# Mutating a minibinder against a bacterial ASCH domain

A surface that mixes acidic side chains, aromatic rings and exposed backbone poses an awkward chemical problem: a binder has to cover the greasy parts while replacing the water it strips from the polar ones. Here that surface belongs to a bacterial ASCH domain-containing protein, and the binder is a helical miniprotein of 70 residues. All structures and binding effects are model predictions, and experiments might show otherwise.

Target sequence: MTDIAERWWQALRRDRPDLALPEQYDLWYFGDSEDLARELLELVLAGTKTATAGLVWGADEAGTPKPGGYSLITDFDGTPRCVLQTMEVRVLPFDRVDAAFAHDEGEDDRSLASWREAHWSYFGRRCAELGREPTLDMPVFCERFRLVYPQPRG

Starting binder: MSELALLVRRAVEEAFEEDPDMPFEETVAWVEEHLPDFYRRYKHDQAFKRRAINRQVLRVRKEMRARASQ

A model of the two together, with the target as the first chain:
Amino acid sequence: MTDIAERWWQALRRDRPDLALPEQYDLWYFGDSEDLARELLELVLAGTKTATAGLVWGADEAGTPKPGGYSLITDFDGTPRCVLQTMEVRVLPFDRVDAAFAHDEGEDDRSLASWREAHWSYFGRRCAELGREPTLDMPVFCERFRLVYPQPRG
Amino acid sequence: MSELALLVRRAVEEAFEEDPDMPFEETVAWVEEHLPDFYRRYKHDQAFKRRAINRQVLRVRKEMRARASQ
């Protein structure tokens, strides 16, 4: 298997020049397991999930989203599924992420309480990999995005 | 560019010196083996690794094409 994602991206650029997709894109999937990646991708395709959050520590600028940047989202196995464009990125302390962002992230019951519980657990695993303790003021990037392709159904 | 981003870039450059046609998944494995131990311990953050590595793969490929056309 060679660069299936790159071939897919270039084919989309040729087939949909109206999208004006650039050569540069991020390549990733949501979550940290096959089931979670599938679940979150389905929420994006349904229009329920329009935001995502990540821990800034250890990522610094290497993987942090850039406003206006494009992402090719894959399944857990790397199969291309959709294109997103980053619309807004904020860096906030964990305990300052608000209910509006939690709702836009679209996960679970979309409440801030559920968001905090799930993301404390998720970011705690990242912190452990970095040899750090999670803290309420740990910096979190809060990315809002739009679905560029396939076109949302409404 | 952050220190980690520069290290990822360097690892991608070395991978392409070894094999200019290295597939993306193999390049991911190469980068993981050629970065400091703390980066290798990111085993549960594969999305971050792919995002960061792909940025550098595309950047380095573009730079290689530009040099080849001189």
């Amino acid at each position: 298997m060679t660069d299936i994602a790159e071939r897919w991206w270039q084919a989309l650029r040729r087939d949909r020049p109206d999208l004006a997709l650039p050569e540069q894109y991020d390549l990733w999937y949501f979550g940290d397991s096959e089931d979670l990646a599938r679940e979150l991708l389905e929420l994006v395709l349904a229009g329920t999930k329009t935001a995502t959050a990540g821990l800034v520590w250890g990522a610094d600028e290497a993987g942090t989203p850039k406003p206006g940047g494009y992402s090719l989202i894959t399944d857990f196995d790397g199969t291309p599924r959709c294109v997103l464009q980053t619309m807004e990125v904020r860096v906030l302390p964990f305990d300052r992420v608000d209910a509006a962002f939690a709702h836009d992230e679209g996960e679970d019951d979309r409440s801030l309480a559920s968001w905090r519980e799930a993301h404390w657990s998720y970011f705690g695993r990242r912190c452990a990999e970095l040899g750090r303790e999670p803290t309420l003021d740990m910096p979190v990037f809060c990315e809002r995005f739009r679905l560029v392709y396939p076109q949302p159904r409404g | 560019m952050s220190e980690l981003a520069l290290l990822v870039r360097r690892a991608v450059e070395e991978a392409f010196e070894e094999d200019p046609d290295m597939p993306f998944e193999e390049t991911v494995a190469w980068v993981e083996e050629h970065l400091p131990d703390f980066y290798r311990r990111y085993k549960h953050d594969q999305a971050f690794k792919r995002r960061a590595i792909n940025r550098q793969v595309l950047r380095v490929r573009k730079e290689m094409r530009a040099r080849a056309s001189q």

Each mutant is made from, and compared with, the best design so far, called the working design. Mutations are always in the binder.

## Y42N

Loop residue Y42 rests against target L130. In terms of predicted binding, Y42N is a large step backward. The mutant has no reliable docking arrangement, perhaps because a small amide cannot cover a leucine as the ring does.

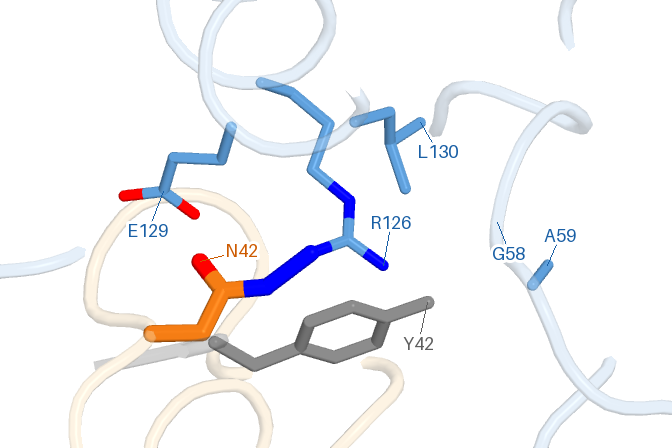
Y42N near target R126, E129 and L130, with the old side chain gray, the new one orange and target residues blue. Only one of the repeated predictions is pictured each time, with dashes for its possible hydrogen bonds; the discussion ignores those that don't recur across predictions.

## D45Q

In the same loop, D45 lies against target R126. According to the prediction, D45Q makes the binder better at holding the target, and it is kept. Q45 only grazes target G31 and D32, but the binder repositions: Y42 leaves target L130, Q46 meets target R126, and F48 reaches target P65 and F141. The gain probably comes from this new seating.

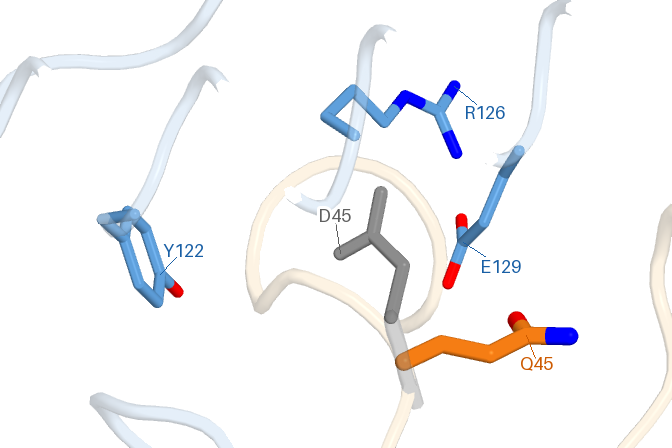
D45Q with target Y122, R126 and E129.

## Q46V

Q46 packs against target Y122 and R126 and hydrogen-bonds to the tyrosine's side chain and backbone. In the model, Q46V appears to compromise binding severely. Valine only brushes those residues, and is presumably too short and nonpolar for the spot.

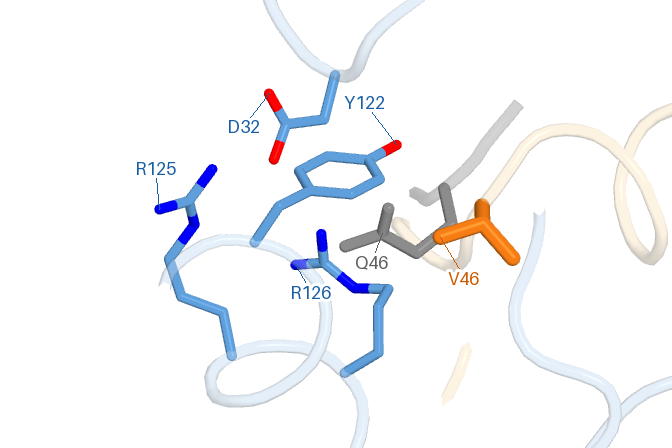
Q46V with target D32, Y122 and R126.

## A52L

A52, on helix 3, makes glancing contact with target A62 and G63. For predicted binding, A52L is a major setback. No dependable pose emerges; there may simply be no room for leucine against this target loop.

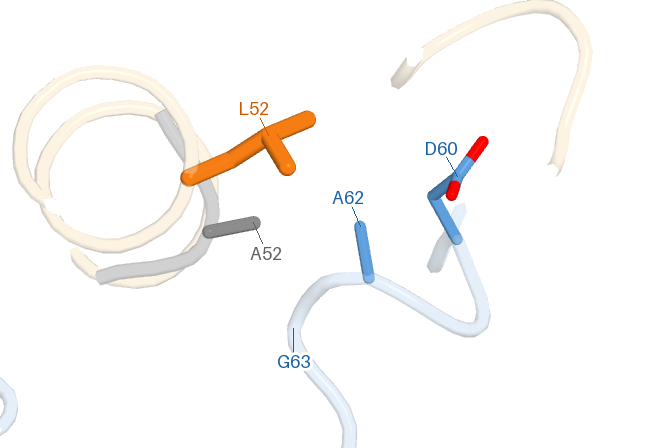
A52L laid onto the earlier pose, with target D60, A62 and G63.

## K43L

Loop residue K43 forms a salt bridge with target D77, lies on target F76 and hydrogen-bonds through its backbone to target Y29. The prediction is that K43L makes the binder far worse at holding the target. The model cannot place it with confidence, and the missing charge is a plausible cause.

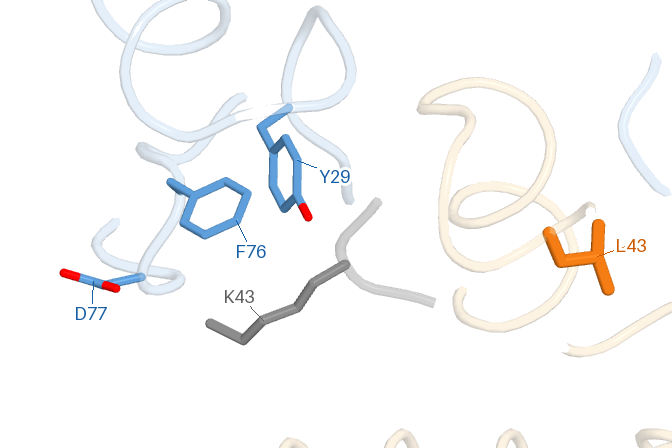
K43L laid onto the earlier pose, with target Y29, F76 and D77.

## F24L/F48Y

F24, on helix 2, packs against target L27 and makes a backbone hydrogen bond to target D3. F48, on helix 3, touches target A59, G63, T64, P65 and F141. Computationally, F24L/F48Y appears to boost binding, and both mutations carry forward.

L24 keeps the backbone bond and packs against target D3, while its neighbor E25 reaches target I4. Y48 retains target P65 and F141, adds T52 and G54, and hydrogen-bonds to target E143. Tyrosine seems suited to a hydrophobic patch with an acid at its edge, though this mutant cannot apportion the credit.

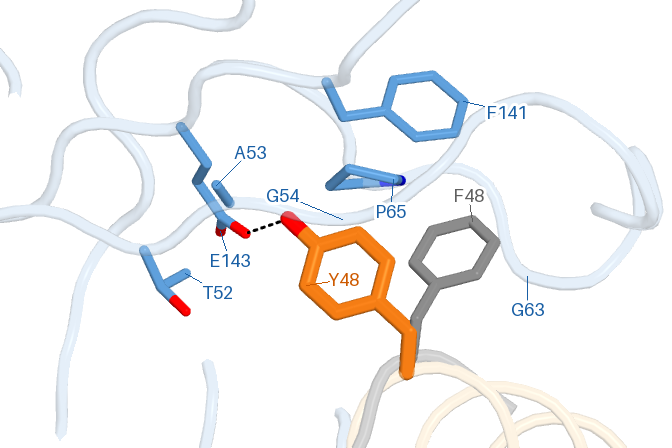
F48Y with target T52, G54, P65, F141 and E143.

## L24F

This reverts only L24, which sits against target D3. In predicted binding, L24F is a step down from the working design. The ring returns to target L27, and E25 loses its packing and backbone hydrogen bond with target I4. Leucine therefore contributes in its own right, perhaps by letting helix 2 settle against the target's N-terminus.

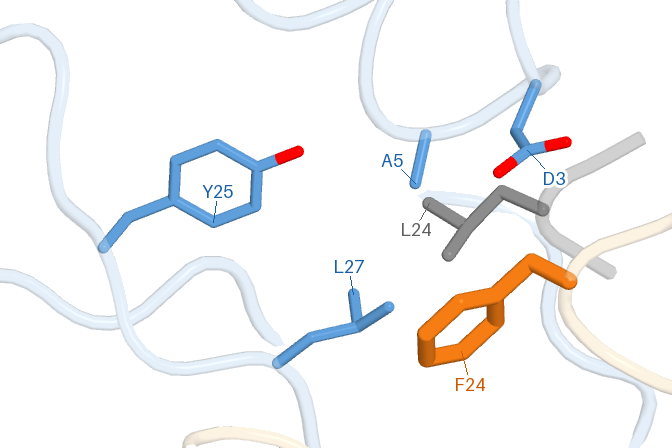
L24F with target D3, Y25 and L27.

## Q45D

In the current model, Q45 hydrogen-bonds to target E129. Q45D is predicted to leave the binder much worse at holding the target. D45 returns to target R126, the binder shifts, and E25 comes off target I4. The rearrangement may cost more than the local change.

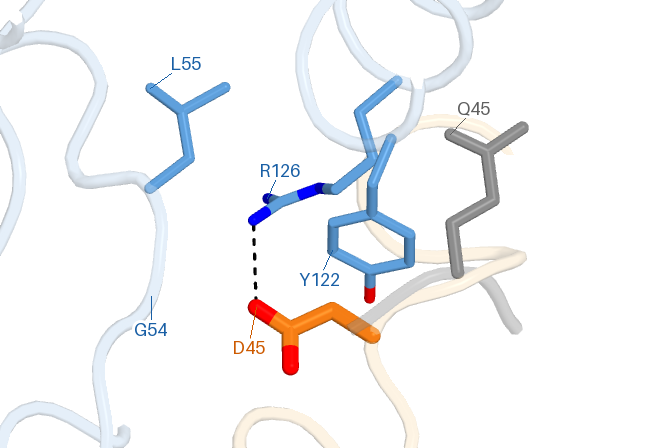
Q45D, with the old binder laid onto the new pose, near target Y122 and R126.

## E18R/L24F

E18, on helix 1, has no lasting target contact, while L24 lies against target D3. In the calculation, E18R/L24F appears to weaken binding sharply. R18 finds no partner, F24 moves to target L27, and E25 again loses target I4. That resembles L24F alone, so the contacts do not explain the larger drop.

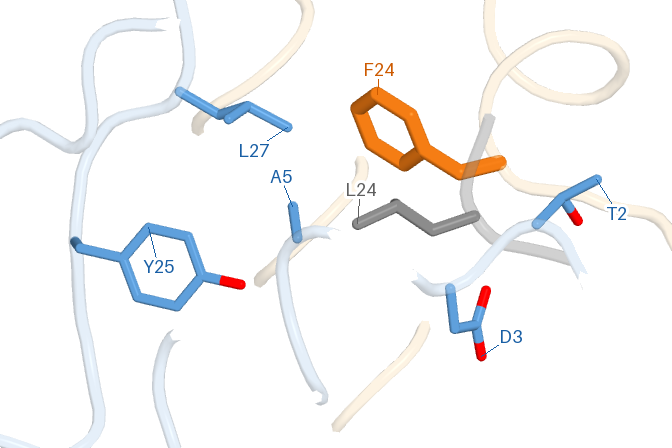
L24F, from E18R/L24F, with target T2, D3 and L27.

## L24F/A29R

Here L24, against target D3, changes along with A29, a helix 2 residue with no regular target partner. For computed binding, L24F/A29R is a long step backward. F24 touches target L27 and keeps its backbone bond to D3, while R29 stays unengaged. The contacts offer little explanation for so large a loss.

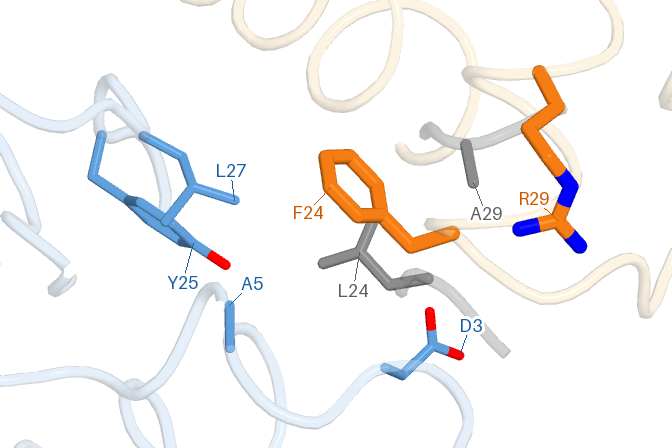
L24F/A29R with target D3, Y25 and L27.

## R61W

R61, late in helix 3, forms a salt bridge with target D3. By the prediction, R61W gives the binder a better hold on the target, and it joins the working design. The indole lies against target D3 and E6, while binder R65 takes over the bridge to D3 and binder K62 pairs with E6. The binder seems to gain a broad packing surface while neighbors look after the charges.

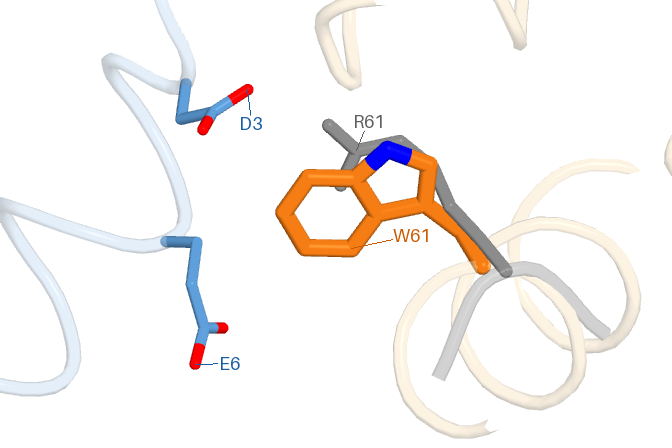
R61W with target D3 and E6.

## Y48V/R50M

Y48 fills the patch around target P65 and F141 and bonds to E143. R50 lies on target Y29 and hydrogen-bonds to the backbone of target Y29 and G31. In the model, Y48V/R50M appears to damage binding badly. V48 keeps only target G54 and F141, and M50 touches target W28 and Y29 without hydrogen bonding. Both lose polar anchors, so either could be responsible.

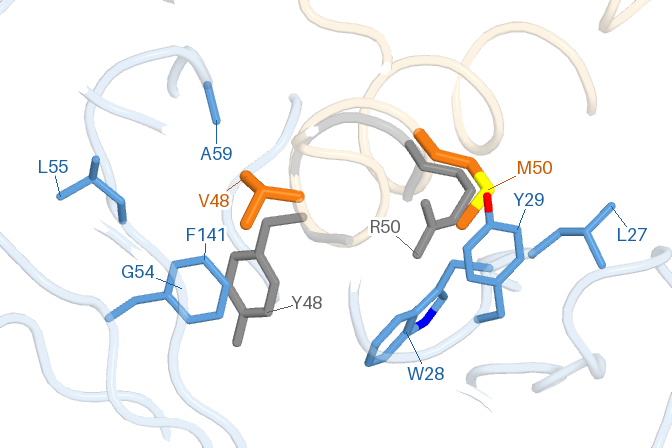
Y48V/R50M with target W28, Y29, G54 and F141.

## E3W/Q46H

Binder E3, on helix 1, skims target D60, and Q46 packs against target Y122 and R126. In terms of predicted binding, E3W/Q46H falls far behind. W3 still only skims target D60, H46 keeps only target R126, and binder A47 loses target F30. A stiffer side chain at 46 may fit poorly, but the tryptophan could share the blame.

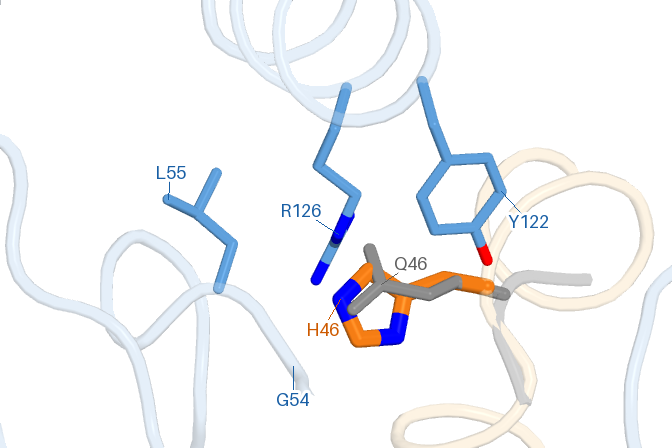
Q46H, from E3W/Q46H, with target Y122 and R126.

## Q45D with W61 present

Q45 now only grazes target G31 and D32. This time the prediction has Q45D making the binder better at holding the target, and it is kept. D45 has no persistent partner, so contacts do not explain the gain. The same mutation was very costly earlier, when the binder shifted, which suggests that this position depends on how the rest is seated.

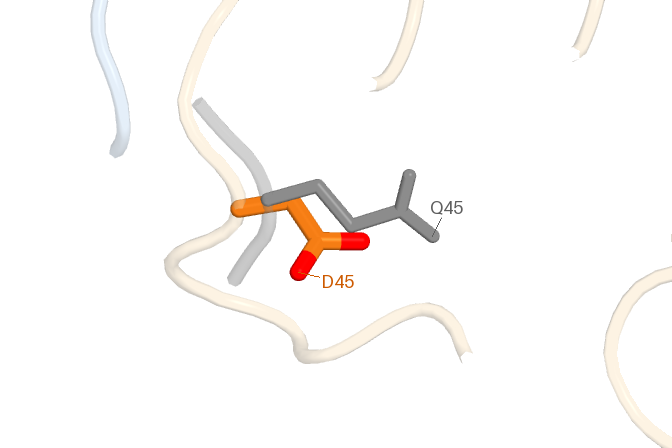
Q45D, with no target residue close enough to draw.

## L24F with W61 and D45 present

L24 now contributes only its backbone bond to target D3. Computationally, L24F appears to undermine binding severely. F24 regains target L27, but binder Y48 loses target G54 and its hydrogen bond to E143. The ring may disturb the fit well beyond its own site.

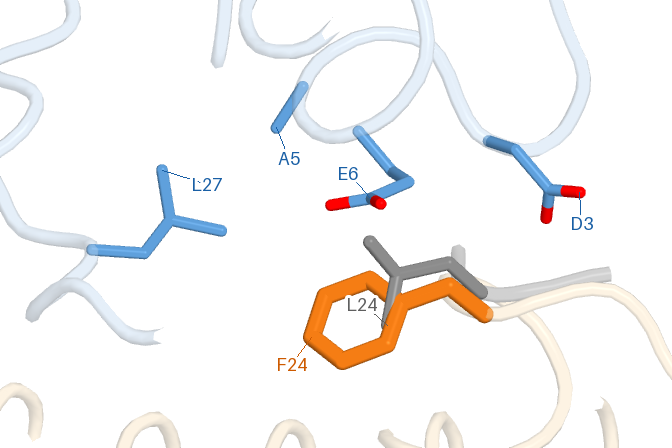
L24F with target D3, E6 and L27.

## Q46E

Q46 rests on target R126. For predicted binding, Q46E is neither a gain nor a loss, so glutamine stays. E46 instead touches target D32 and sits near the like charge of target E129. Given the valine result, a long, flexible polar side chain may matter more here than any particular partner.

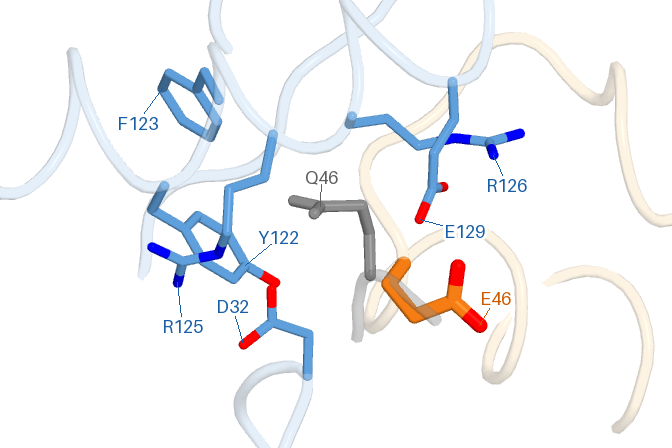
Q46E with target D32, R126 and E129.

## Y39D

Loop residue Y39 makes only slight contact with target D60. According to the prediction, Y39D greatly loosens the binder's hold. D39 has no stable partner, and binder Q56 loses its bond to the backbone of target A62. The tyrosine may support the binder's own fold, or the extra acid may be unwelcome near an acidic surface.

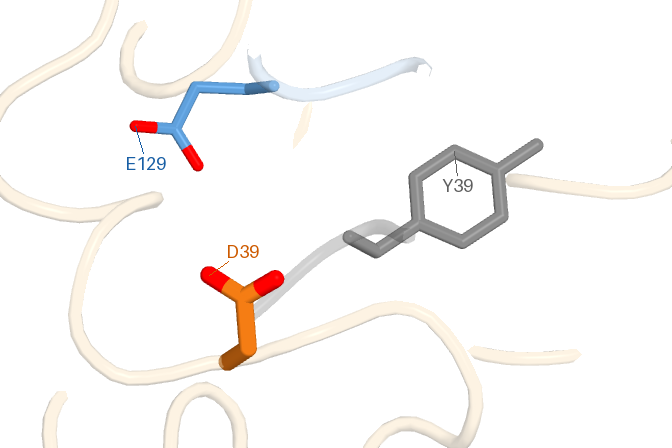
Y39D, with the old binder laid onto the new pose, and target E129.

## L7Q/L24F

L7, on helix 1, has no sustained target contact, and L24 bonds through its backbone to target D3. In the model, L7Q/L24F appears to compromise binding heavily. Q7 stays unengaged and F24 again meets target L27. L24F alone is already very costly in this background, so little can be said about L7Q.

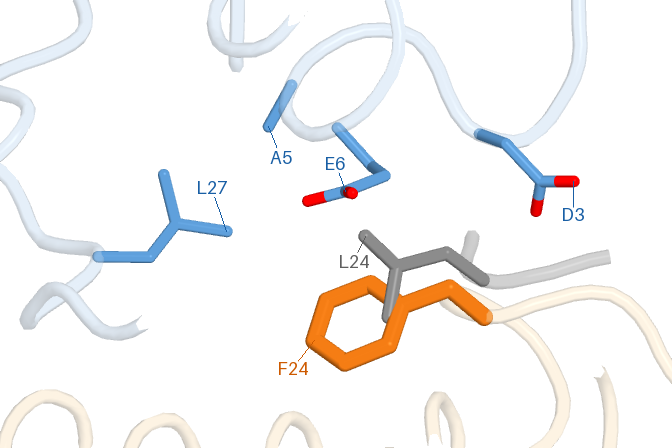
L24F, from L7Q/L24F, with target D3, E6 and L27.

## Q56L

Q56, on helix 3, lies against target A62 and hydrogen-bonds to its backbone. In predicted binding, Q56L is a step backward. Leucine makes no lasting contact, and binder R55 loses its bond to the backbone of target T64. This target loop seems to call for polar partners.

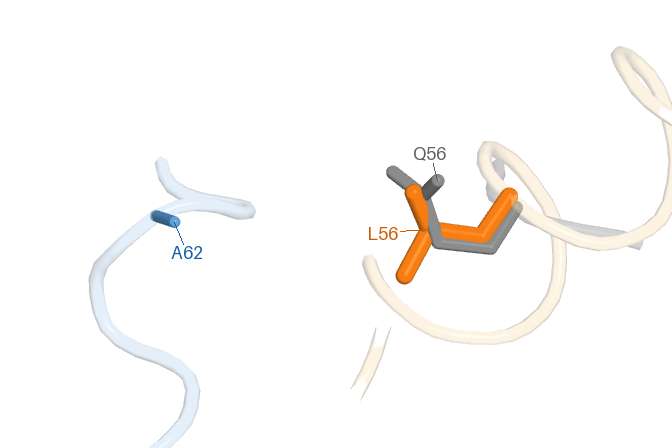
Q56L with target A62.

## The final design

The best design carries F24L/F48Y/R61W, with position 45 back at aspartate. It is predicted to bind far better than the start, and its interface is modelled with confidence.

Final binder: MSELALLVRRAVEEAFEEDPDMPLEETVAWVEEHLPDFYRRYKHDQAYKRRAINRQVLRVWKEMRARASQ

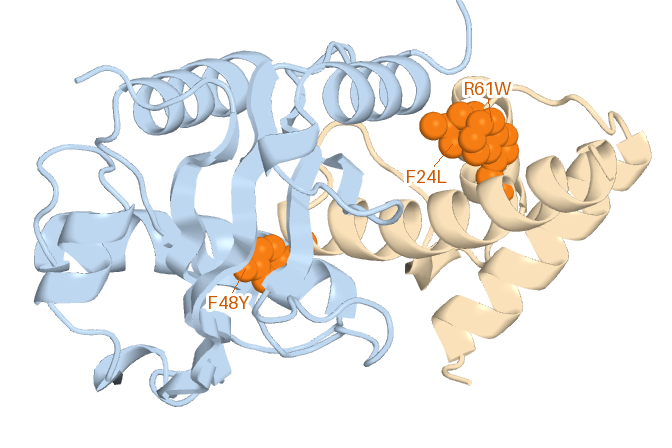
The final complex, with the target pale blue, the binder pale orange and side chains that differ from the start as orange spheres.

## What this target wants

The predictions favor an interface carried by helix 3. Binder Y48 supplies a ring for target P65 and F141 and a hydroxyl for target E143. Binder R51 and R55, never mutated here, pair with target D26, while binder R50 and Q56 hydrogen-bond to exposed target backbone. At the target's N-terminus, the favored arrangement is leucine at binder 24 and tryptophan at 61, with binder K62 and R65 answering the acids.

Elsewhere in the binder, the models prefer a small residue at 52, a long polar one at 46, and tyrosine retained at 39. Y42 and K43 were sensitive in early designs, though neither is a contact in the final one, and position 45 depends on context. The predictions argue against restoring phenylalanine at 24 and against trading hydrogen-bonding or salt-bridging side chains for aliphatic ones.